Fitting a nanobody to the surface of MadC

The surface this binder covers is built from helices, strands and the loops beside them, and it mixes hydrophobic side chains with charged ones. It belongs to MadC, the malonyl-S-ACP:biotin-protein carboxyltransferase of Malonomonas rubra.

The target sequence is: AKWTELQDKSFLEATARERAVGIVDEGTFTEFCGPFDKIYSPHLPLMGEAIEYDDGLVAGVGKIGKKPIFVISQEGRFIGGSIGEVSGAKMVKTIQLASDLYEEMVSEKPDLPEEMRPAVVISFETGGVRLHEANAGLLAHAEVMDQIQNCRGRVPIISLIGSRVGCFGGMGFVAAATDVIIMSQFGRLGLTGPEVIEQEMGKDEFDASDRALVYRTTGGKHKYIIGDCNYLAADSIRSFRETTTAVLQKPMEEIETFRRIGSMEKIKEQIELVKLSVSLKPKDSMDVWAHAGNENPESLINMTLDEFLAQAKRLKA

The binder is a 124-residue nanobody, which starts as: EVQLVESGGGVVQPGRSLRLSCAASGFAFSSYYMHWVRQAPGKGLEWIGYIYFSGKTEYNPSLKSLVTISRDDSTNTLYLQMNSLRAEDTAIYYCAKHTPLYEALTKGRAFDYWGKGTLVTVSS

Predicted structure:
């Protein structure tokens, strides 16, 4: 379909590739093909020997105006969008390339115009880590978080959440670590439990309103109200593109004020939990929590980010 | 105008070491990846390795134990140290400037400038 027709396509219904192509300017998207781990060299194009399939993750670079935009777009139609070894490596490398480009550009021109600053856009669609590749997937989460930290203050990272599968599992924490989260009303993000929602909305009409809020705790409107996302977009590629473009026109200093409340300590604690779960080789996250002395591991799925990090700090000690 | 001039080639006995130099001018040398590439007689191009502006290097795995790439940003000079030379190391050795990263990613393979090369002949 033509790029202009793509703009009116439902973001919810679009493929990962349609989302990636549609977010950047017409004709500018170059998809990265091939194994990042096998053929890395700046003189060899990343598009040489392709990984024969994208492993459920489309990665590439395009432009919005003069700004290079590195795009990562997950495909929930492929194994529920789960993160494996190949897709994890592609995500990590794509973020790394954005920071590498920024370093090159400021090396050439220390007063780099804001309109030329590279950015990363991540369109999430995942239920979490791929079970048969769990160790590699968990390591990739830690490496992605490390790359996000490396980009802080230099390369803005925008999260888009409006796809059918939503953004859950470890990628919920990755999204929370990015600078800006844009959701549609159909987007789902598994960061915040019902009790935080009740605190934000107050105590009016608790029985009926409370139950409705509890059952819709992951939705975009709700997340916007409680401050877990920064912008709402309509369910179209155009709306996500226009919102992304408007955000990226802002100075980096302003973009930094939009990121979720969190410290480097919270990010480090999330990384340590991923490392712990890999080192213990548990069947699931509940084994990690039980090993560390948590009496009710199932409650961690529903707790707020702050509660999770506080619990994680105690477990680490 | 970008110029890359290799030197240090010549005839050398097997087992000896050799250091090649590449004098660079006409661009911000300290801002770019620099590469070494060689071409043996009758063969295609073989990538030796690169050095990033931070000093980080990556090498062709088949040559990793035999070569070292370094750079001196104060003199705009790229170096290739080769050890324990063998007859199969006979080749023309080129230094090359990496294309700006965005262009390399979007246009494919991209050395944007090459030197004329320096011939190394390893002969007993």

All structures and changes in binding described here come from computation, not experiment. Each variant makes one substitution in the best design so far, called the reference. Residues are numbered sequentially along each chain, not by an antibody scheme.

We begin in the binder's CDR2 loop, where F53 has no steady contact with the target. Could F53N boost the binder's affinity?

Prediction: No, it probably reduces binding. The variant has no reliably modelled binding position, so there are no contacts to explain the result. F53 stays.

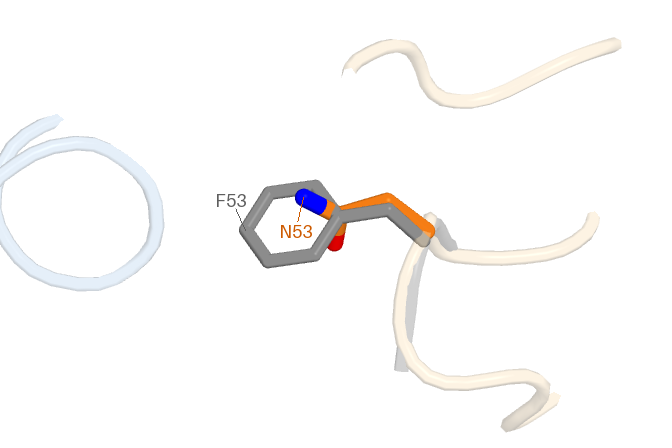
F53N, with the old binder overlaid on the new pose, the old side chain gray and the new one orange; target residues, blue in these close-ups, are too distant to appear here. Only one of the repeated predictions is pictured each time, with dashes for its possible hydrogen bonds; some don't hold up in repeat predictions, and the text doesn't count them.

In CDR3, the binder's T99 only grazes target E104. Would swapping the reference for the T99N variant improve the design?

Prediction: No, it is a lateral move. The binder adopts a different pose, with N99 against target M201, but that arrangement offers no apparent advantage and the reference stands.

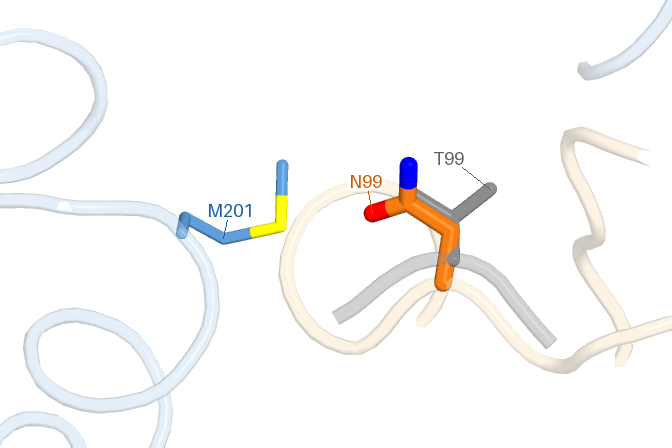
T99N with target M201, the old binder overlaid on the new pose.

F53Y adds a hydroxyl to the binder's F53, the ring without a steady partner. Does it disrupt association with the target?

Prediction: No, association is essentially unaffected. Y53 hydrogen-bonds to the backbone of target D100 and rests against E103. As the pose shifts, binder Y33 meets target H43 and D100, and binder W47 meets target L46. More contacts need not make a better design, and the substitution is not kept.

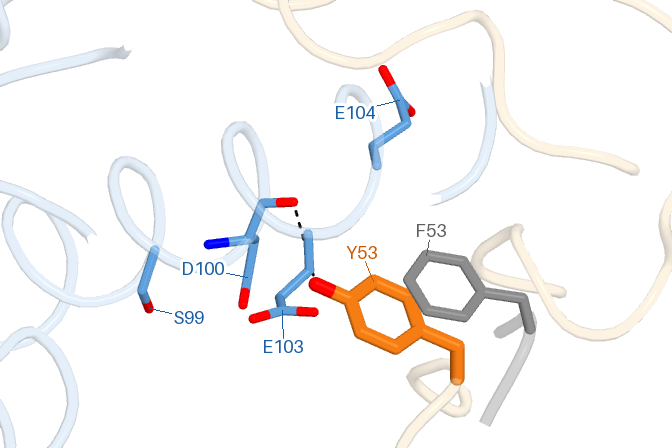
F53Y beside target S99, D100, E103 and E104.

F53H replaces the same unengaged phenylalanine with a smaller, polar ring. Could it strengthen binding?

Prediction: Yes, it likely does. H53 lies against target D100 and hydrogen-bonds to it, while a shift in pose lets binder Y52 hydrogen-bond to target K93. Asparagine and tyrosine can donate hydrogen bonds too, so histidine's advantage may lie in a shape that presents its donor to an acidic side chain. F53H joins the reference.

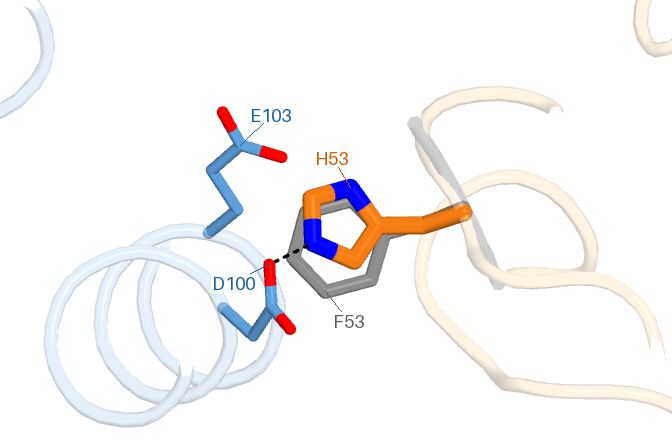
F53H with target D100 and E103, the old binder overlaid on the new pose.

The binder's G108, in CDR3, makes no consistent contact with MadC. Would the G108L variant be an improvement on the reference?

Prediction: No, it is a major setback. No dependable pose emerges, so the cause is uncertain. Glycine permits backbone angles and tight spaces that leucine does not, and the loop may need that freedom. G108 is retained.

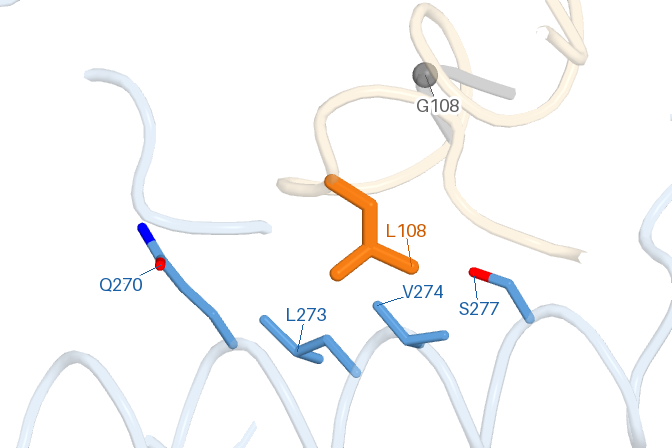
G108L with target Q270, L273, V274 and S277, the old binder overlaid on the new pose.

Binder Y50, in CDR2, touches target Y40 and P42 in the starting design but has no steady partner in the current reference. Does Y50M disrupt the association?

Prediction: No, association stays about level. M50 sits against target H43, and the pose shifts to bring binder H35 onto target P42 and binder W47 and E58 onto target P45. The rearrangement brings no clear gain, so Y50 remains.

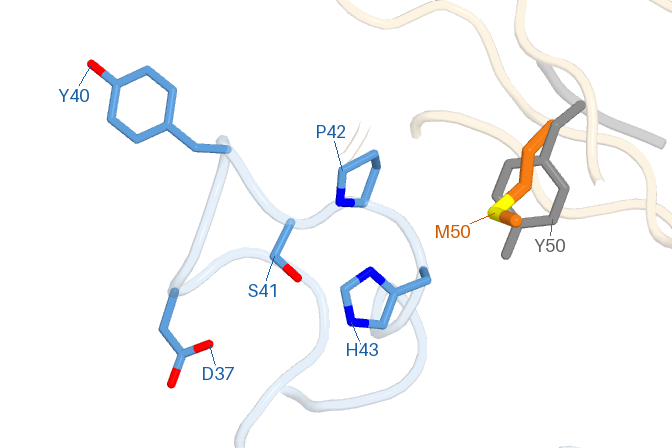
Y50M near target D37, Y40, S41, P42 and H43.

Also in CDR2, the binder's K56 sits close to target K93, another positive charge. Could K56R boost affinity?

Prediction: Yes, binding likely improves. R56 forms a salt bridge with target D100, and it lies along Q96 and hydrogen-bonds to it. The pose shifts, and binder Y52 trades its hydrogen bond to target K93 for one to E103. Since the charge is unchanged, the benefit plausibly comes from arginine's longer reach and broader hydrogen-bonding tip. K56R is carried forward with F53H.

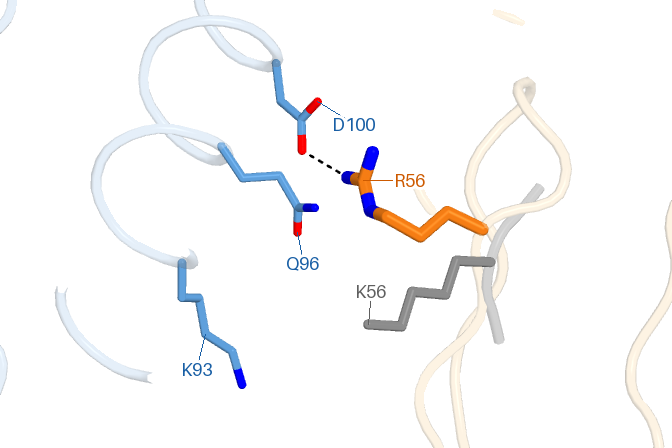
K56R among target K93, Q96 and D100.

The binder's L105, in CDR3, nestles against target F32 and F70. Would trading the reference for the L105F variant give a better binder?

Prediction: No, it is a large step back. The complex can no longer be modelled with confidence. A ring might seem a natural partner for two phenylalanines, but it may be too bulky or rigid for the space leucine fills. L105 stays.

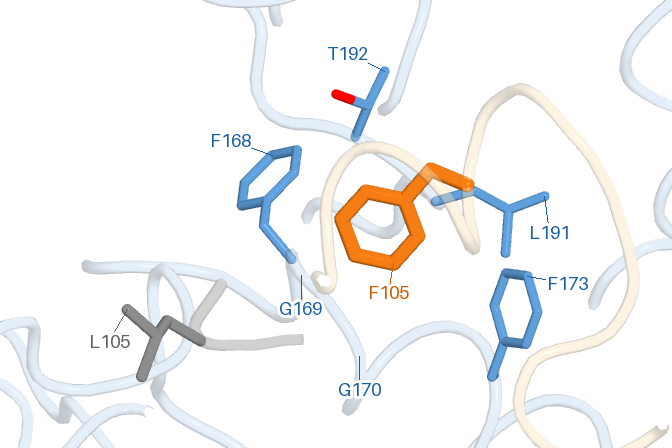
L105F with target F168, F173, L191 and their neighbours, the old binder overlaid on the new pose.

In CDR1, binder Y33 both leans on target D100 and hydrogen-bonds to it. Does Y33D disrupt the binder's association with MadC?

Prediction: Yes, severely, and no trustworthy pose remains. The substitution removes the ring and would put a negative charge near acidic D100, so lost packing and repulsion may both contribute. The reference keeps Y33.

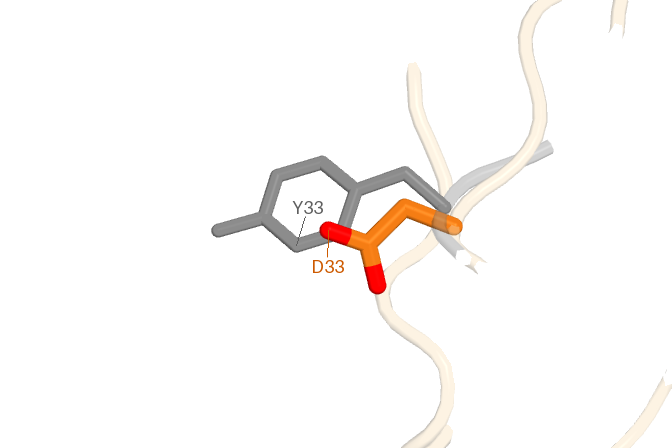
Y33D, the old binder overlaid on the new pose, with no target residue near enough to draw.

In the current reference, the binder's H53 hydrogen-bonds to target E103. Could H53E tighten binding?

Prediction: No, it likely weakens binding greatly. The binder's placement becomes uncertain, perhaps because glutamate is repelled by target D100 and E103, the two acids histidine has paired with. H53 is kept.

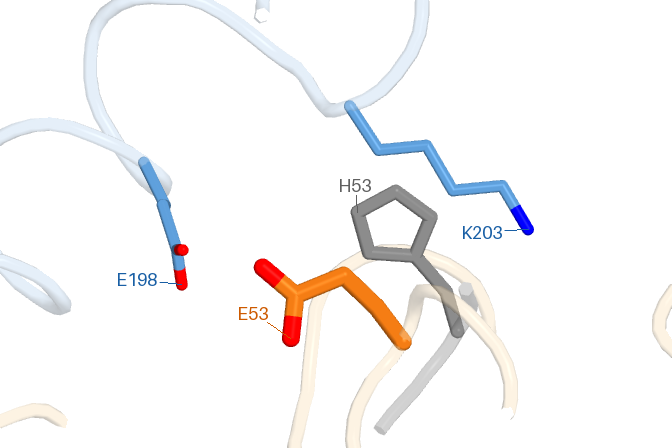
H53E with target E198 and K203, the old binder overlaid on the new pose.

L105W puts tryptophan where the binder's leucine meets target F32 and F70. Would this variant improve on the reference?

Prediction: No, it is a serious setback, with no convincing pose. Both aromatic replacements fare badly, which suggests that this hydrophobic site is selective about size and shape. Leucine again stays.

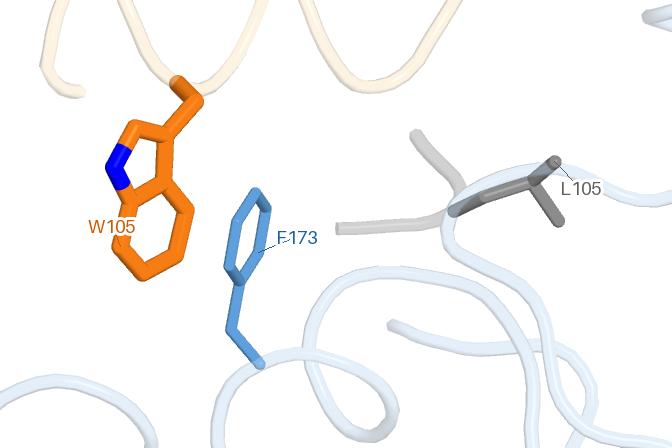
L105W with target F173, the old binder overlaid on the new pose.

The binder's A28, in CDR1, has no lasting contact with the target. Does A28K disrupt association?

Prediction: No, association is promoted. K28 hydrogen-bonds to the backbone of target S107. With the accompanying shift in pose, binder S31 gains a hydrogen bond to target E108, while binder Y33 and W47 settle against target L46 and P45, respectively. Lysine probably spans a gap that alanine cannot, and its charge may suit this acidic stretch of helix. A28K joins the reference.

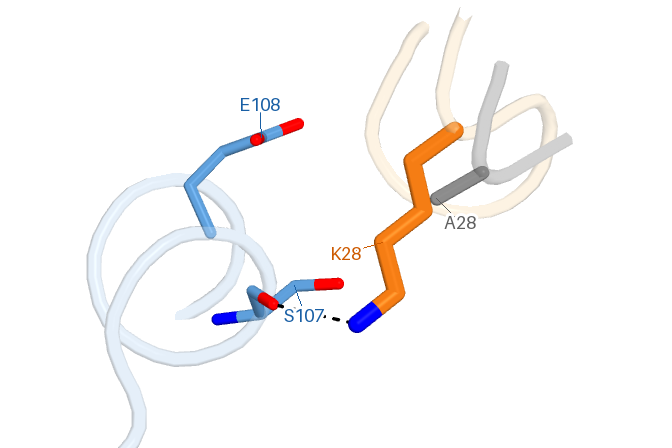
A28K beside target S107 and E108.

Binder S31 now hydrogen-bonds to both target S107 and E108. Could S31R raise affinity?

Prediction: No, binding likely falls sharply. R31 touches S107 but makes neither hydrogen bond. Binder Y32 loses its packing against target E104, as does Y33 against target L46 and D100. Binder H35 and Y50 reach target I39, and Y50 hydrogen-bonds to target K93, but these gains do not compensate. Even beside a glutamate, arginine seems too long for a spot that serine fits, and S31 remains.

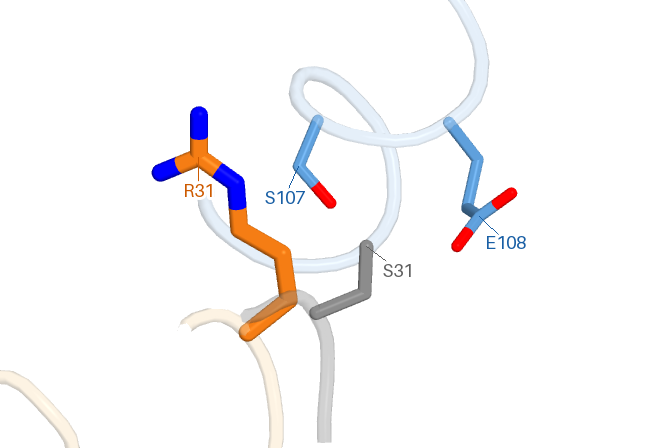
S31R beside target S107 and E108.

Next door, the binder's Y32 lies against target E104 and hydrogen-bonds to E108. Would swapping the reference for the Y32N variant improve the design?

Prediction: No, it is a substantial setback. N32 only brushes E108, and the pose shifts. Binder S31 loses its hydrogen bond to target S107. Binder Y33 leaves target L46 and bonds to the backbone of D100 instead of its side chain, while binder W47 picks up contacts with target H43. Asparagine is probably too short to supply both tyrosine's packing and its hydrogen bond, so Y32 is retained.

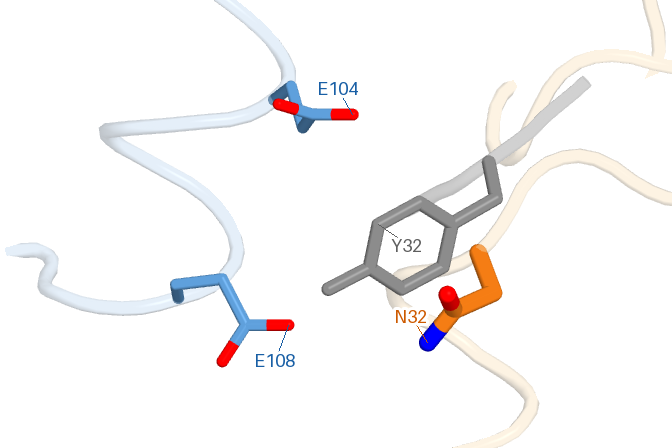
Y32N with target E104 and E108.

The best design in the series combines A28K, F53H and K56R. Its interface is modelled with confidence, and it is predicted to bind far better than the starting nanobody.

Its sequence is: EVQLVESGGGVVQPGRSLRLSCAASGFKFSSYYMHWVRQAPGKGLEWIGYIYHSGRTEYNPSLKSLVTISRDDSTNTLYLQMNSLRAEDTAIYYCAKHTPLYEALTKGRAFDYWGKGTLVTVSS

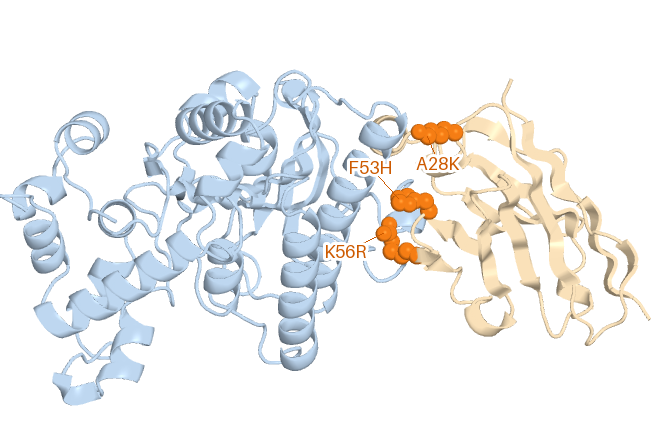
The whole final complex, with the target pale blue, the binder pale orange and the side chains introduced by A28K, F53H and K56R as orange spheres.

So what does this surface want from a binder? Along the helix that carries target D100, E103, E104 and E108, the predictions favor well-placed hydrogen-bond donors and positive charges. Binder R56 pairs with D100, Y52 and H53 engage E103, and K28 reaches the backbone of target S107. They also favor keeping a small serine at binder position 31 and tyrosines at 32 and 33, which pack and hydrogen-bond at once.

The hydrophobic part of the site is met largely by CDR3, where leucine is the preferred side chain of those tried at position 105, against target F32 and F70. Binder L101 covers target L97 and L101, and binder Y102 lies on target V61, K63 and P68. Elsewhere, binder W47 and Y50 rest on target P45, and binder E58 forms a salt bridge with target K93. Of these five binder residues only Y50 is varied, and it tolerates methionine, so the importance of the others is inferred from the modelled structure alone.

The predictions argue against acids at binder positions 33 and 53, aromatic rings at 105, a short replacement for Y32, and added bulk at S31 or G108. Overall, they favor side chains that complement the acidic helix and also have the right length and shape for their place on it.